# Nanobody mutations against an Enterococcus DUF7736 domain-containing protein

Target, a DUF7736 domain-containing protein from Enterococcus: MTDQEKVIFSAYTSIYISSNISAMHEYIESKIKRTLFSHELIDPEVQKEIREKVSSDYNKIDVTERKKVERALYE

Starting nanobody (numbered sequentially, as is the target): DVQLVESGGGSVQAGGSLRLSCAASGRTFSILEMAWFRQAPGKEREFVVAIMLKSRATSYADSVKGRFTISVDNAKDTVYLQMNSLKPEDTAVYYCAAVVRYSYSGGGYDYWGLGTQVTVSS

This is the structural model for those sequences.
Amino acid sequence: MTDQEKVIFSAYTSIYISSNISAMHEYIESKIKRTLFSHELIDPEVQKEIREKVSSDYNKIDVTERKKVERALYE
Amino acid sequence: DVQLVESGGGSVQAGGSLRLSCAASGRTFSILEMAWFRQAPGKEREFVVAIMLKSRATSYADSVKGRFTISVDNAKDTVYLQMNSLKPEDTAVYYCAAVVRYSYSGGGYDYWGLGTQVTVSS
Repeated sequence: MTDQEKVIFSAYTSIYISSNISAMHEYIESKIKRTLFSHELIDPEVQKEIREKVSSDYNKIDVTERKKVERALYE
Repeated sequence: DVQLVESGGGSVQAGGSLRLSCAASGRTFSILEMAWFRQAPGKEREFVVAIMLKSRATSYADSVKGRFTISVDNAKDTVYLQMNSLKPEDTAVYYCAAVVRYSYSGGGYDYWGLGTQVTVSS
């Protein structure tokens, strides 16, 4: 995965594999088209909004690469 | 480290106004966001308002919209909370908080002041 794909994967799955939190925060704000404040980060409705807005970018990541990361976490 | 010191609390009758200040010191260049929270006796601490220091974007709790206004000084090391049309339900200890790094697993604020009491009598 590229660095940007790691950002997208982290934003969609809540499995934080990106080392650049600032880039991920900016990416998420660009997708939800609003400022994201710290008190919102654990809100389930906000997390759902993020997943919905990121989903098209997430679906463009190679399915094999996505499944490798997901499988590693369940072991 | 960052230190936060609130001031401006006090007692006022319903319909009155107060202005709170929160002075930040230490590594203030690292601060991304500042916020006010409040806690009434026997209640959980609740969010009041936040401001992003760079963009000046704000978010207000519904209970204070139109009555409270957050602002920041030119040096971006002091935030203010103008509280108008105060109600007895606004009675609480008000805490200033700051974010230097976002946490997607825990959320929250990295630094807190000790709080300032606001009392609104009917």

All structures and outcomes here were computed, with a predicted interface score rather than an experiment deciding each comparison.

## Ala50 to Gln, Gly108 to Phe

Changing Ala50 to Gln and Gly108 to Phe was predicted to be severely damaging relative to the starting nanobody, the first reference. In CDR2, Ala50 had rested against the target's Phe37, while the backbone of Gly108 in CDR3 had hydrogen-bonded to its Ser38. The mutant could not be placed reliably. Either larger side chain may have crowded a close approach.

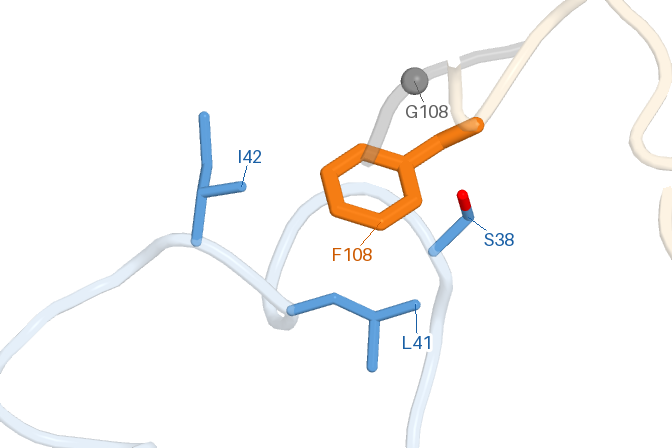
Gly108 to Phe, overlaid on the reference pose near target Ser38, Leu41 and Ile42, with the old residue gray, the new one orange and the target's residues blue. These views use one predicted model apiece and draw its polar contacts as dashes; the text counts only contacts that most of the models share.

## Tyr102 to Leu, Tyr104 to Pro

The mutant with Tyr102 to Leu and Tyr104 to Pro was far inferior by the score. In CDR3, Tyr102 had lain against the target's His25, Ser38 and Leu41. Tyr104 had nestled among its Tyr16, Ile21, Met24, His25, Ile28, Leu36 and Leu41, also hydrogen-bonding to His25. Without these rings no dependable pose emerged, plausibly because so much nonpolar contact was forfeited.

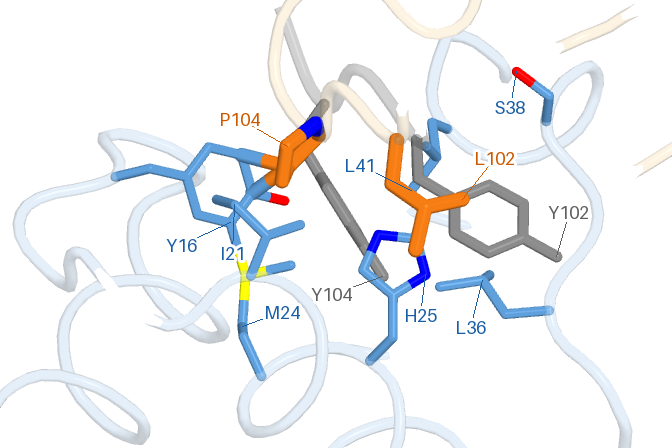
Tyr102 to Leu and Tyr104 to Pro, with target residues including Met24, His25 and Leu41.

## Ser103 to Ile, Tyr104 to Trp, Gly108 to Arg

Together, Ser103 to Ile, Tyr104 to Trp and Gly108 to Arg were predicted to be very damaging. Ser103 had only grazed the target's Leu41, but the other mutations enlarged residues in its hydrophobic patch and beside its Ser38. The binding mode became uncertain, leaving the responsible mutation unidentified.

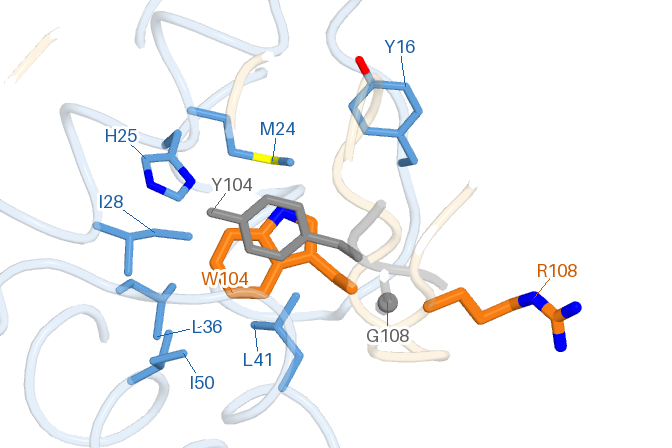
Tyr104 to Trp and Gly108 to Arg, with target residues including Tyr16, His25 and Leu41.

## Ala50 to Ile, Ser59 to Glu, Tyr104 to Asp

Combining Ala50 to Ile, Ser59 to Glu and Tyr104 to Asp gave a greatly inferior score. The small CDR2 residues Ala50 and Ser59 had both touched the target's Phe37. No trustworthy complex was predicted. A carboxylate at 104 would be costly to bury among nonpolar side chains, although crowding at Phe37 could also have contributed.

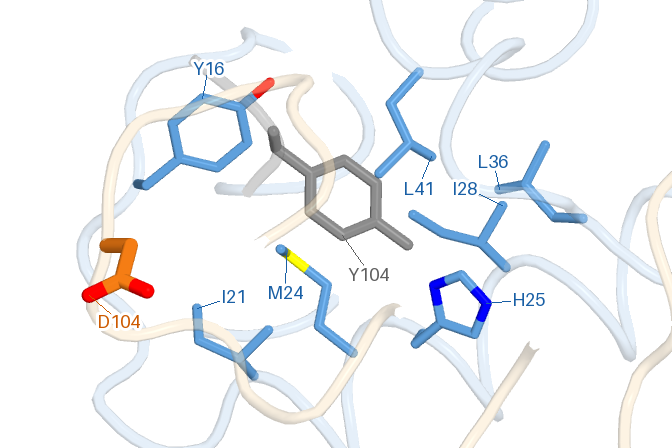
Tyr104 to Asp, overlaid on the reference pose near target Tyr16, Met24, His25 and Ile28.

## Tyr102 to Pro, Ser105 to Asn, Gly107 to Ser

The CDR3 mutations Tyr102 to Pro, Ser105 to Asn and Gly107 to Ser were predicted to be damaging. Proline still reached the target's His25 but no longer its Ser38 or Leu41, and the binder's Tyr104 lost its packing against Ile21 and His25. Positions 105 and 107 remained peripheral. The ring at 102 may therefore have helped seat its neighbor.

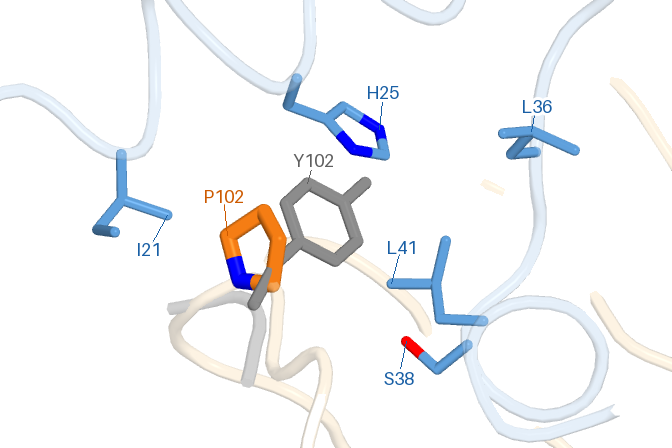
Tyr102 to Pro, with target residues including His25, Ser38 and Leu41.

## Thr28 to Asp, Met52 to Asn, Tyr104 to Gly

With Thr28 to Asp, Met52 to Asn and Tyr104 to Gly, the mutant was far inferior by the score. Binder position 28 in CDR1 lay off the interface before and after. In CDR2, Asn52 kept methionine's contact with the target's Thr35 but lost Phe37. Gly104 made no lasting contact, and Tyr102 parted from the target's Ser38 and Leu41, suggesting that the tyrosines supported each other.

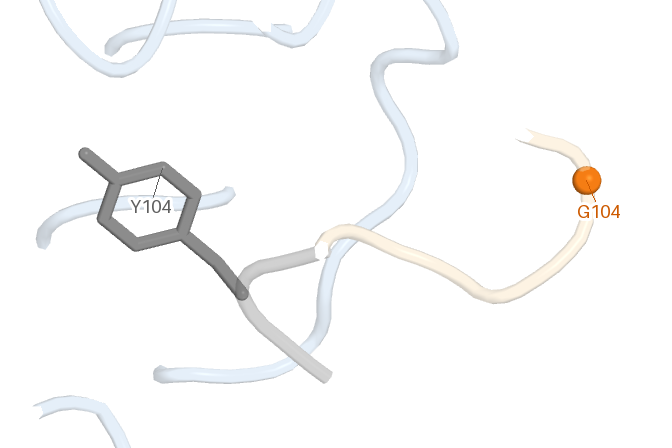
Tyr104 to Gly, with the reference overlaid on the new pose and no target residue near enough to draw.

## Met52 to Arg, Arg101 to Gln, Asp110 to Asn

Introducing Met52 to Arg, Arg101 to Gln and Asp110 to Asn was predicted to be advantageous, and this mutant became the reference. Methionine had packed against the target's Thr35 and Phe37. Arginine kept Thr35, formed a salt bridge with Glu29, and hydrogen-bonded to His25 and the backbone of Leu36, as suits a long, positively charged donor. In the binder's CDR3, Gln101 merely brushed the target's Ile21, Asn110 stayed clear, and Tyr104 lost its contact with Leu36. Arg52 was the likeliest source of the gain, though it was not tested alone.

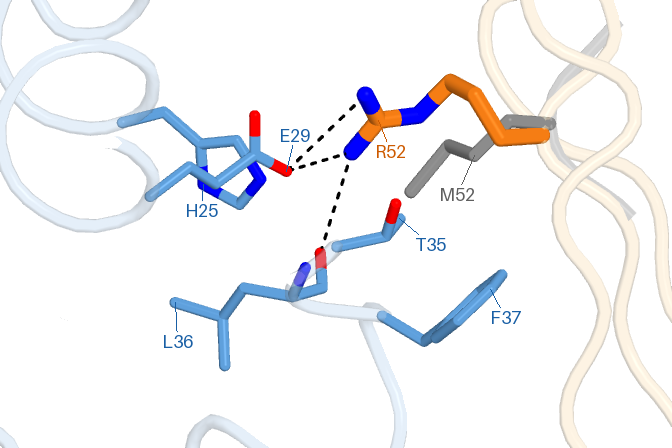
Met52 to Arg, with target His25, Glu29, Thr35, Leu36 and Phe37.

## Tyr102 to Lys, Gly107 to Ala

Tyr102 to Lys with Gly107 to Ala was predicted to be highly damaging. The nanobody shifted, leaving Lys102 only skimming the target's Ser19 and Ile21. Ala107 met the target's Tyr16, whereas the glycine backbone had bonded to Ser38, and Tyr104 left Ile21 and Met24. A flexible, charged chain was probably a poor substitute for a flat ring.

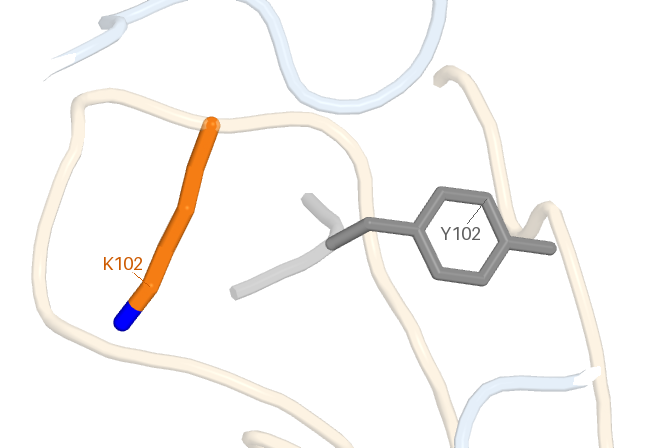
Tyr102 to Lys, with the reference overlaid on the new pose and no target residue within drawing range.

## Ala57 to Ile, Tyr102 to Gly

The mutant carrying Ala57 to Ile and Tyr102 to Gly was inferior by the score. In an altered pose, CDR2 position 57 traded the target's Thr35 for Phe37, and Gly102 made a backbone hydrogen bond with its Ser19. The binder's Tyr104 lost its bond to the target's His25 and its packing on Ile21 and Met24. The new contacts apparently could not compensate.

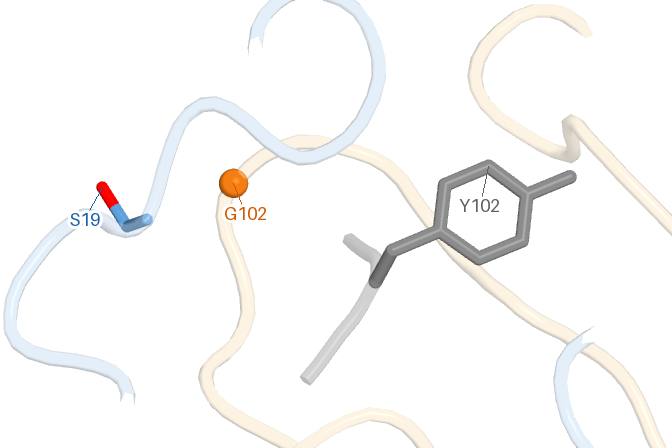
Tyr102 to Gly near target Ser19, with the reference overlaid on the new pose.

## Tyr104 to Trp, Gly106 to Leu

Pairing Tyr104 to Trp with Gly106 to Leu was predicted to be damaging. Tryptophan occupied much the same patch, reaching the target's Leu36 and Ile50 and bonding through its backbone to Tyr16, but gave up Ile21 and the hydrogen bond to His25. Position 106 still only grazed the target's Ile42. The missing tyrosine hydroxyl or the stiffer loop could explain the decline.

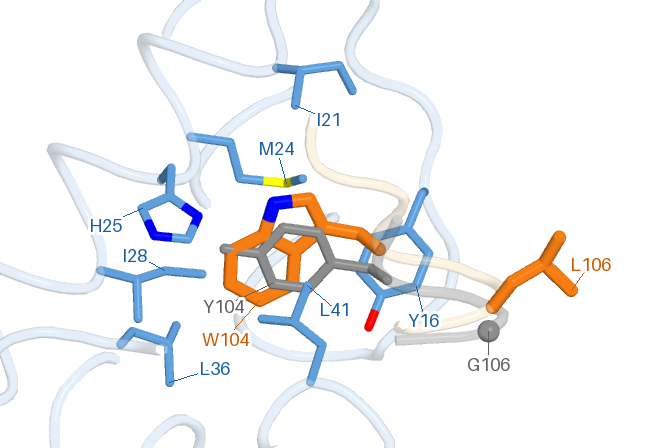
Tyr104 to Trp and Gly106 to Leu, with target residues including Tyr16, Ile21 and His25.

## Ser55 to Asn, Tyr104 to Gly

Ser55 to Asn plus Tyr104 to Gly proved inferior by the score. In CDR2, Asn55 turned a faint contact with the target's Thr35 into a hydrogen bond. However, the pose moved, Gly104 hardly met the target, and Tyr102 lost the target's His25, Ser38 and Leu41. An added bond at the rim seemed unable to replace the aromatic anchor.

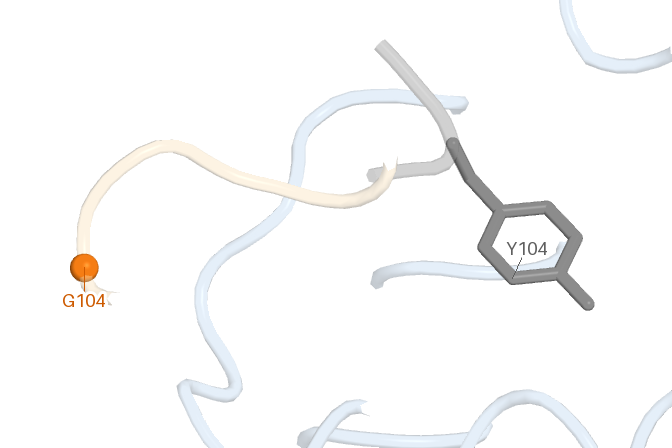
Tyr104 to Gly, with the reference overlaid on the new pose and no target residue close enough to show.

## Ser55 to Leu, Tyr109 to Lys

Mutating Ser55 to Leu and Tyr109 to Lys was predicted to be severely damaging. Ser55 had been marginal, whereas Tyr109 in CDR3 had packed against the target's Ser38. The mutant had no well-defined pose. Loss of that ring was a plausible cause, but the leucine could not be excluded.

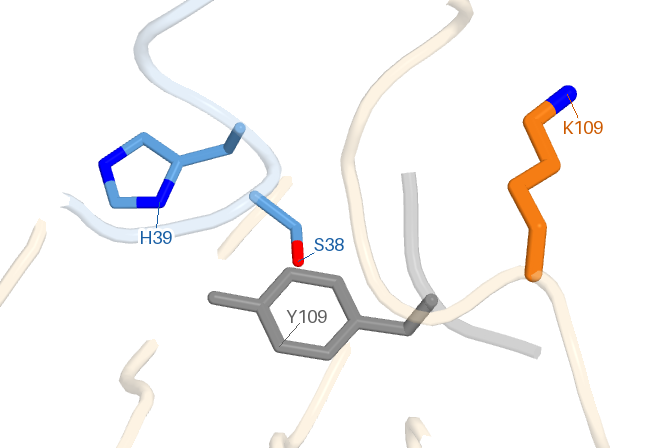
Tyr109 to Lys, with target Ser38 and His39.

## Ser103 to Asn, Gly106 to Asn

The mutant with Ser103 to Asn and Gly106 to Asn was superior by the score and became the reference. Before and after, these CDR3 positions made only glancing contact with the target's Leu41 and Ile42, respectively. The contacts did not explain the gain. Asparagine often suits turns, so an effect on loop shape was possible.

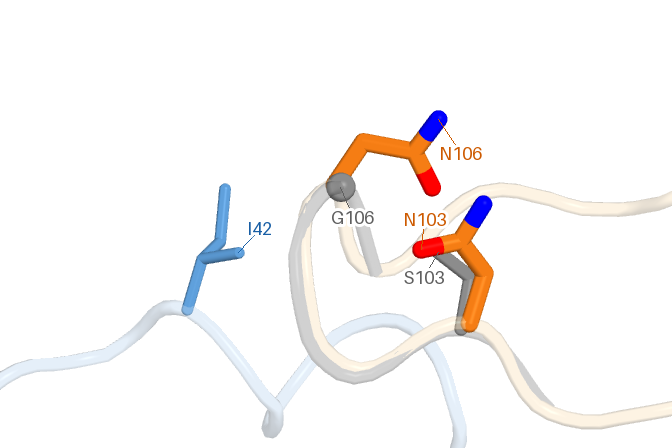
Ser103 to Asn and Gly106 to Asn, with target Ile42.

## Arg52 to Met, Asn106 to Gly, Asn110 to Asp

Reverting Arg52 to Met, Asn106 to Gly and Asn110 to Asp was predicted to be damaging. Methionine regained the target's Phe37 but lost the polar links to His25, Glu29 and Leu36. The binder's Gly107 also lost its backbone bond to the target's Ser38, while contacts at 106 and 110 were unchanged. This supported a role for Arg52 without isolating it.

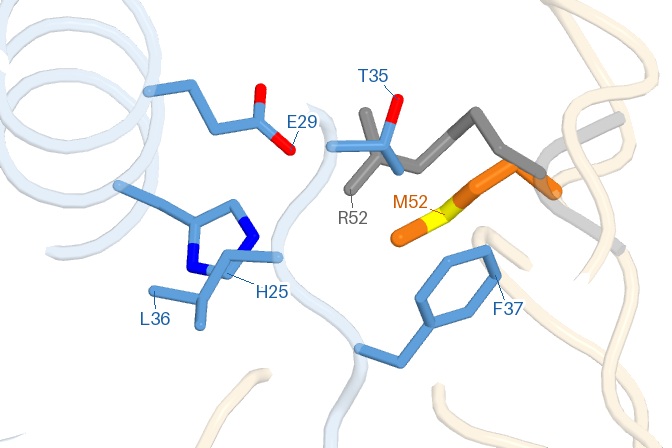
Arg52 to Met, with target His25, Glu29, Thr35, Leu36 and Phe37.

## Tyr102 to Asp, Tyr104 to Trp

Tyr102 to Asp together with Tyr104 to Trp was far inferior by the score. The nanobody was displaced: Asp102 just brushed the target's Ser19 and Ile21, Trp104 found no stable partner, and Gly108 lost its bond to Ser38. Since tryptophan had occupied the patch when Tyr102 was present, the aspartate probably contributed to the displacement.

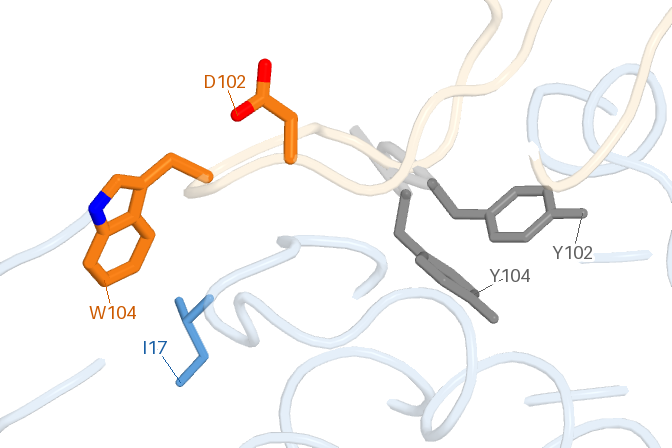
Tyr102 to Asp and Tyr104 to Trp near target Ile17, with the reference overlaid on the new pose.

## Ser59 to Asn, Tyr102 to Phe

Ser59 to Asn and Tyr102 to Phe were predicted to be tolerated, scoring about level with the reference, which was retained. Asn59 still lay against the target's Phe37, and Phe102 preserved the packing on its His25, Ser38 and Leu41. At 102, the ring appeared to matter more than the hydroxyl.

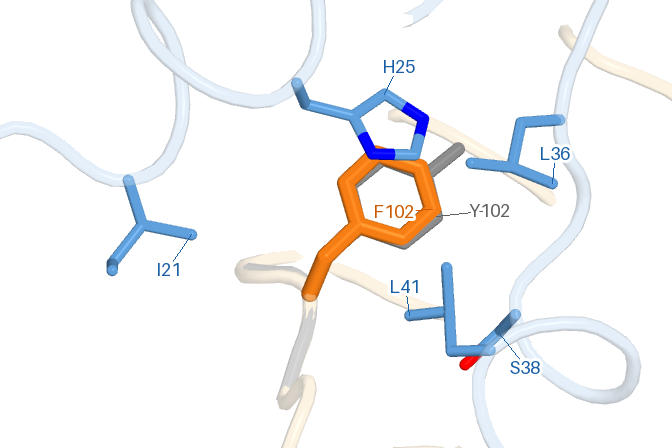
Tyr102 to Phe, with target residues including His25, Ser38 and Leu41.

## Ser59 to Ile, Tyr102 to Ser

The combination of Ser59 to Ile and Tyr102 to Ser was predicted to be very damaging, and no credible pose was found. Serine offered a hydroxyl but no ring to span the target's His25 and Leu41. The branched isoleucine may also have fitted poorly beside its Phe37.

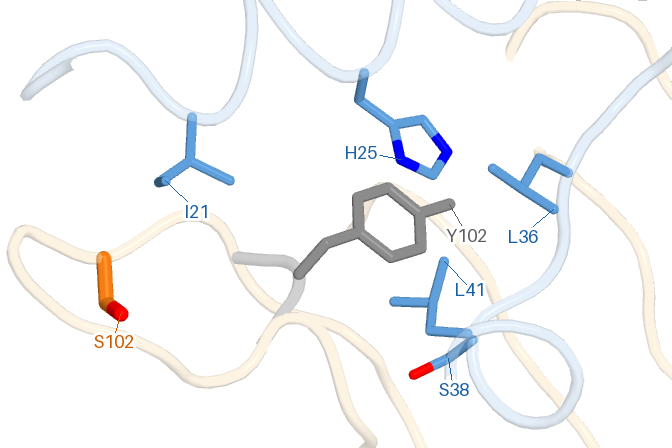
Tyr102 to Ser, overlaid on the reference pose near target His25, Ser38 and Leu41.

## The final design

The best design carried Met52 to Arg, Arg101 to Gln, Ser103 to Asn, Gly106 to Asn and Asp110 to Asn. It was far superior to the start by the score, with a confidently predicted interface.

Final sequence: DVQLVESGGGSVQAGGSLRLSCAASGRTFSILEMAWFRQAPGKEREFVVAIRLKSRATSYADSVKGRFTISVDNAKDTVYLQMNSLKPEDTAVYYCAAVVQYNYSNGGYNYWGLGTQVTVSS

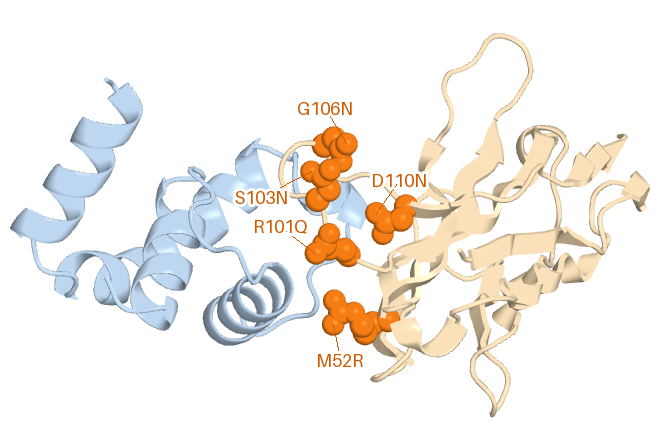
The final complex, with the target pale blue, the nanobody pale orange and the side chains that differ from the start as orange spheres.

## What the predictions favored

Above all, the predictions favored a pair of aromatic residues in CDR3. Tyr104 suited the hydrophobic patch around the target's Tyr16, Ile21, Met24, Ile28 and Leu41, where it also hydrogen-bonded to His25. Binder position 102 accepted tyrosine or phenylalanine against the target's His25, Ser38 and Leu41. In CDR2, Arg52 was favored beside the target's Glu29, His25 and Leu36 backbone.

The target's Phe37 was met by the binder's Glu33 and its small Ala50 and Ser59, with asparagine tolerated at 59, while Ala57 touched the target's Thr35. The target's Ser38 formed hydrogen bonds with the binder's Glu33 and the backbones of Gly107 and Gly108. Tyr109 covered the target's Ser38 and His39, and the framework residue Phe47 also met His39. Asparagines at binder positions 103 and 106 were favored as a pair, for unclear reasons.

The predictions disfavored mutants with a nonaromatic residue at 102, any tested replacement of Tyr104, lysine at 109, or larger side chains at 50, 57, 107 or 108. Because every mutant combined mutations, these cautions were best supported at 102 and 104, where the pattern recurred with different partners.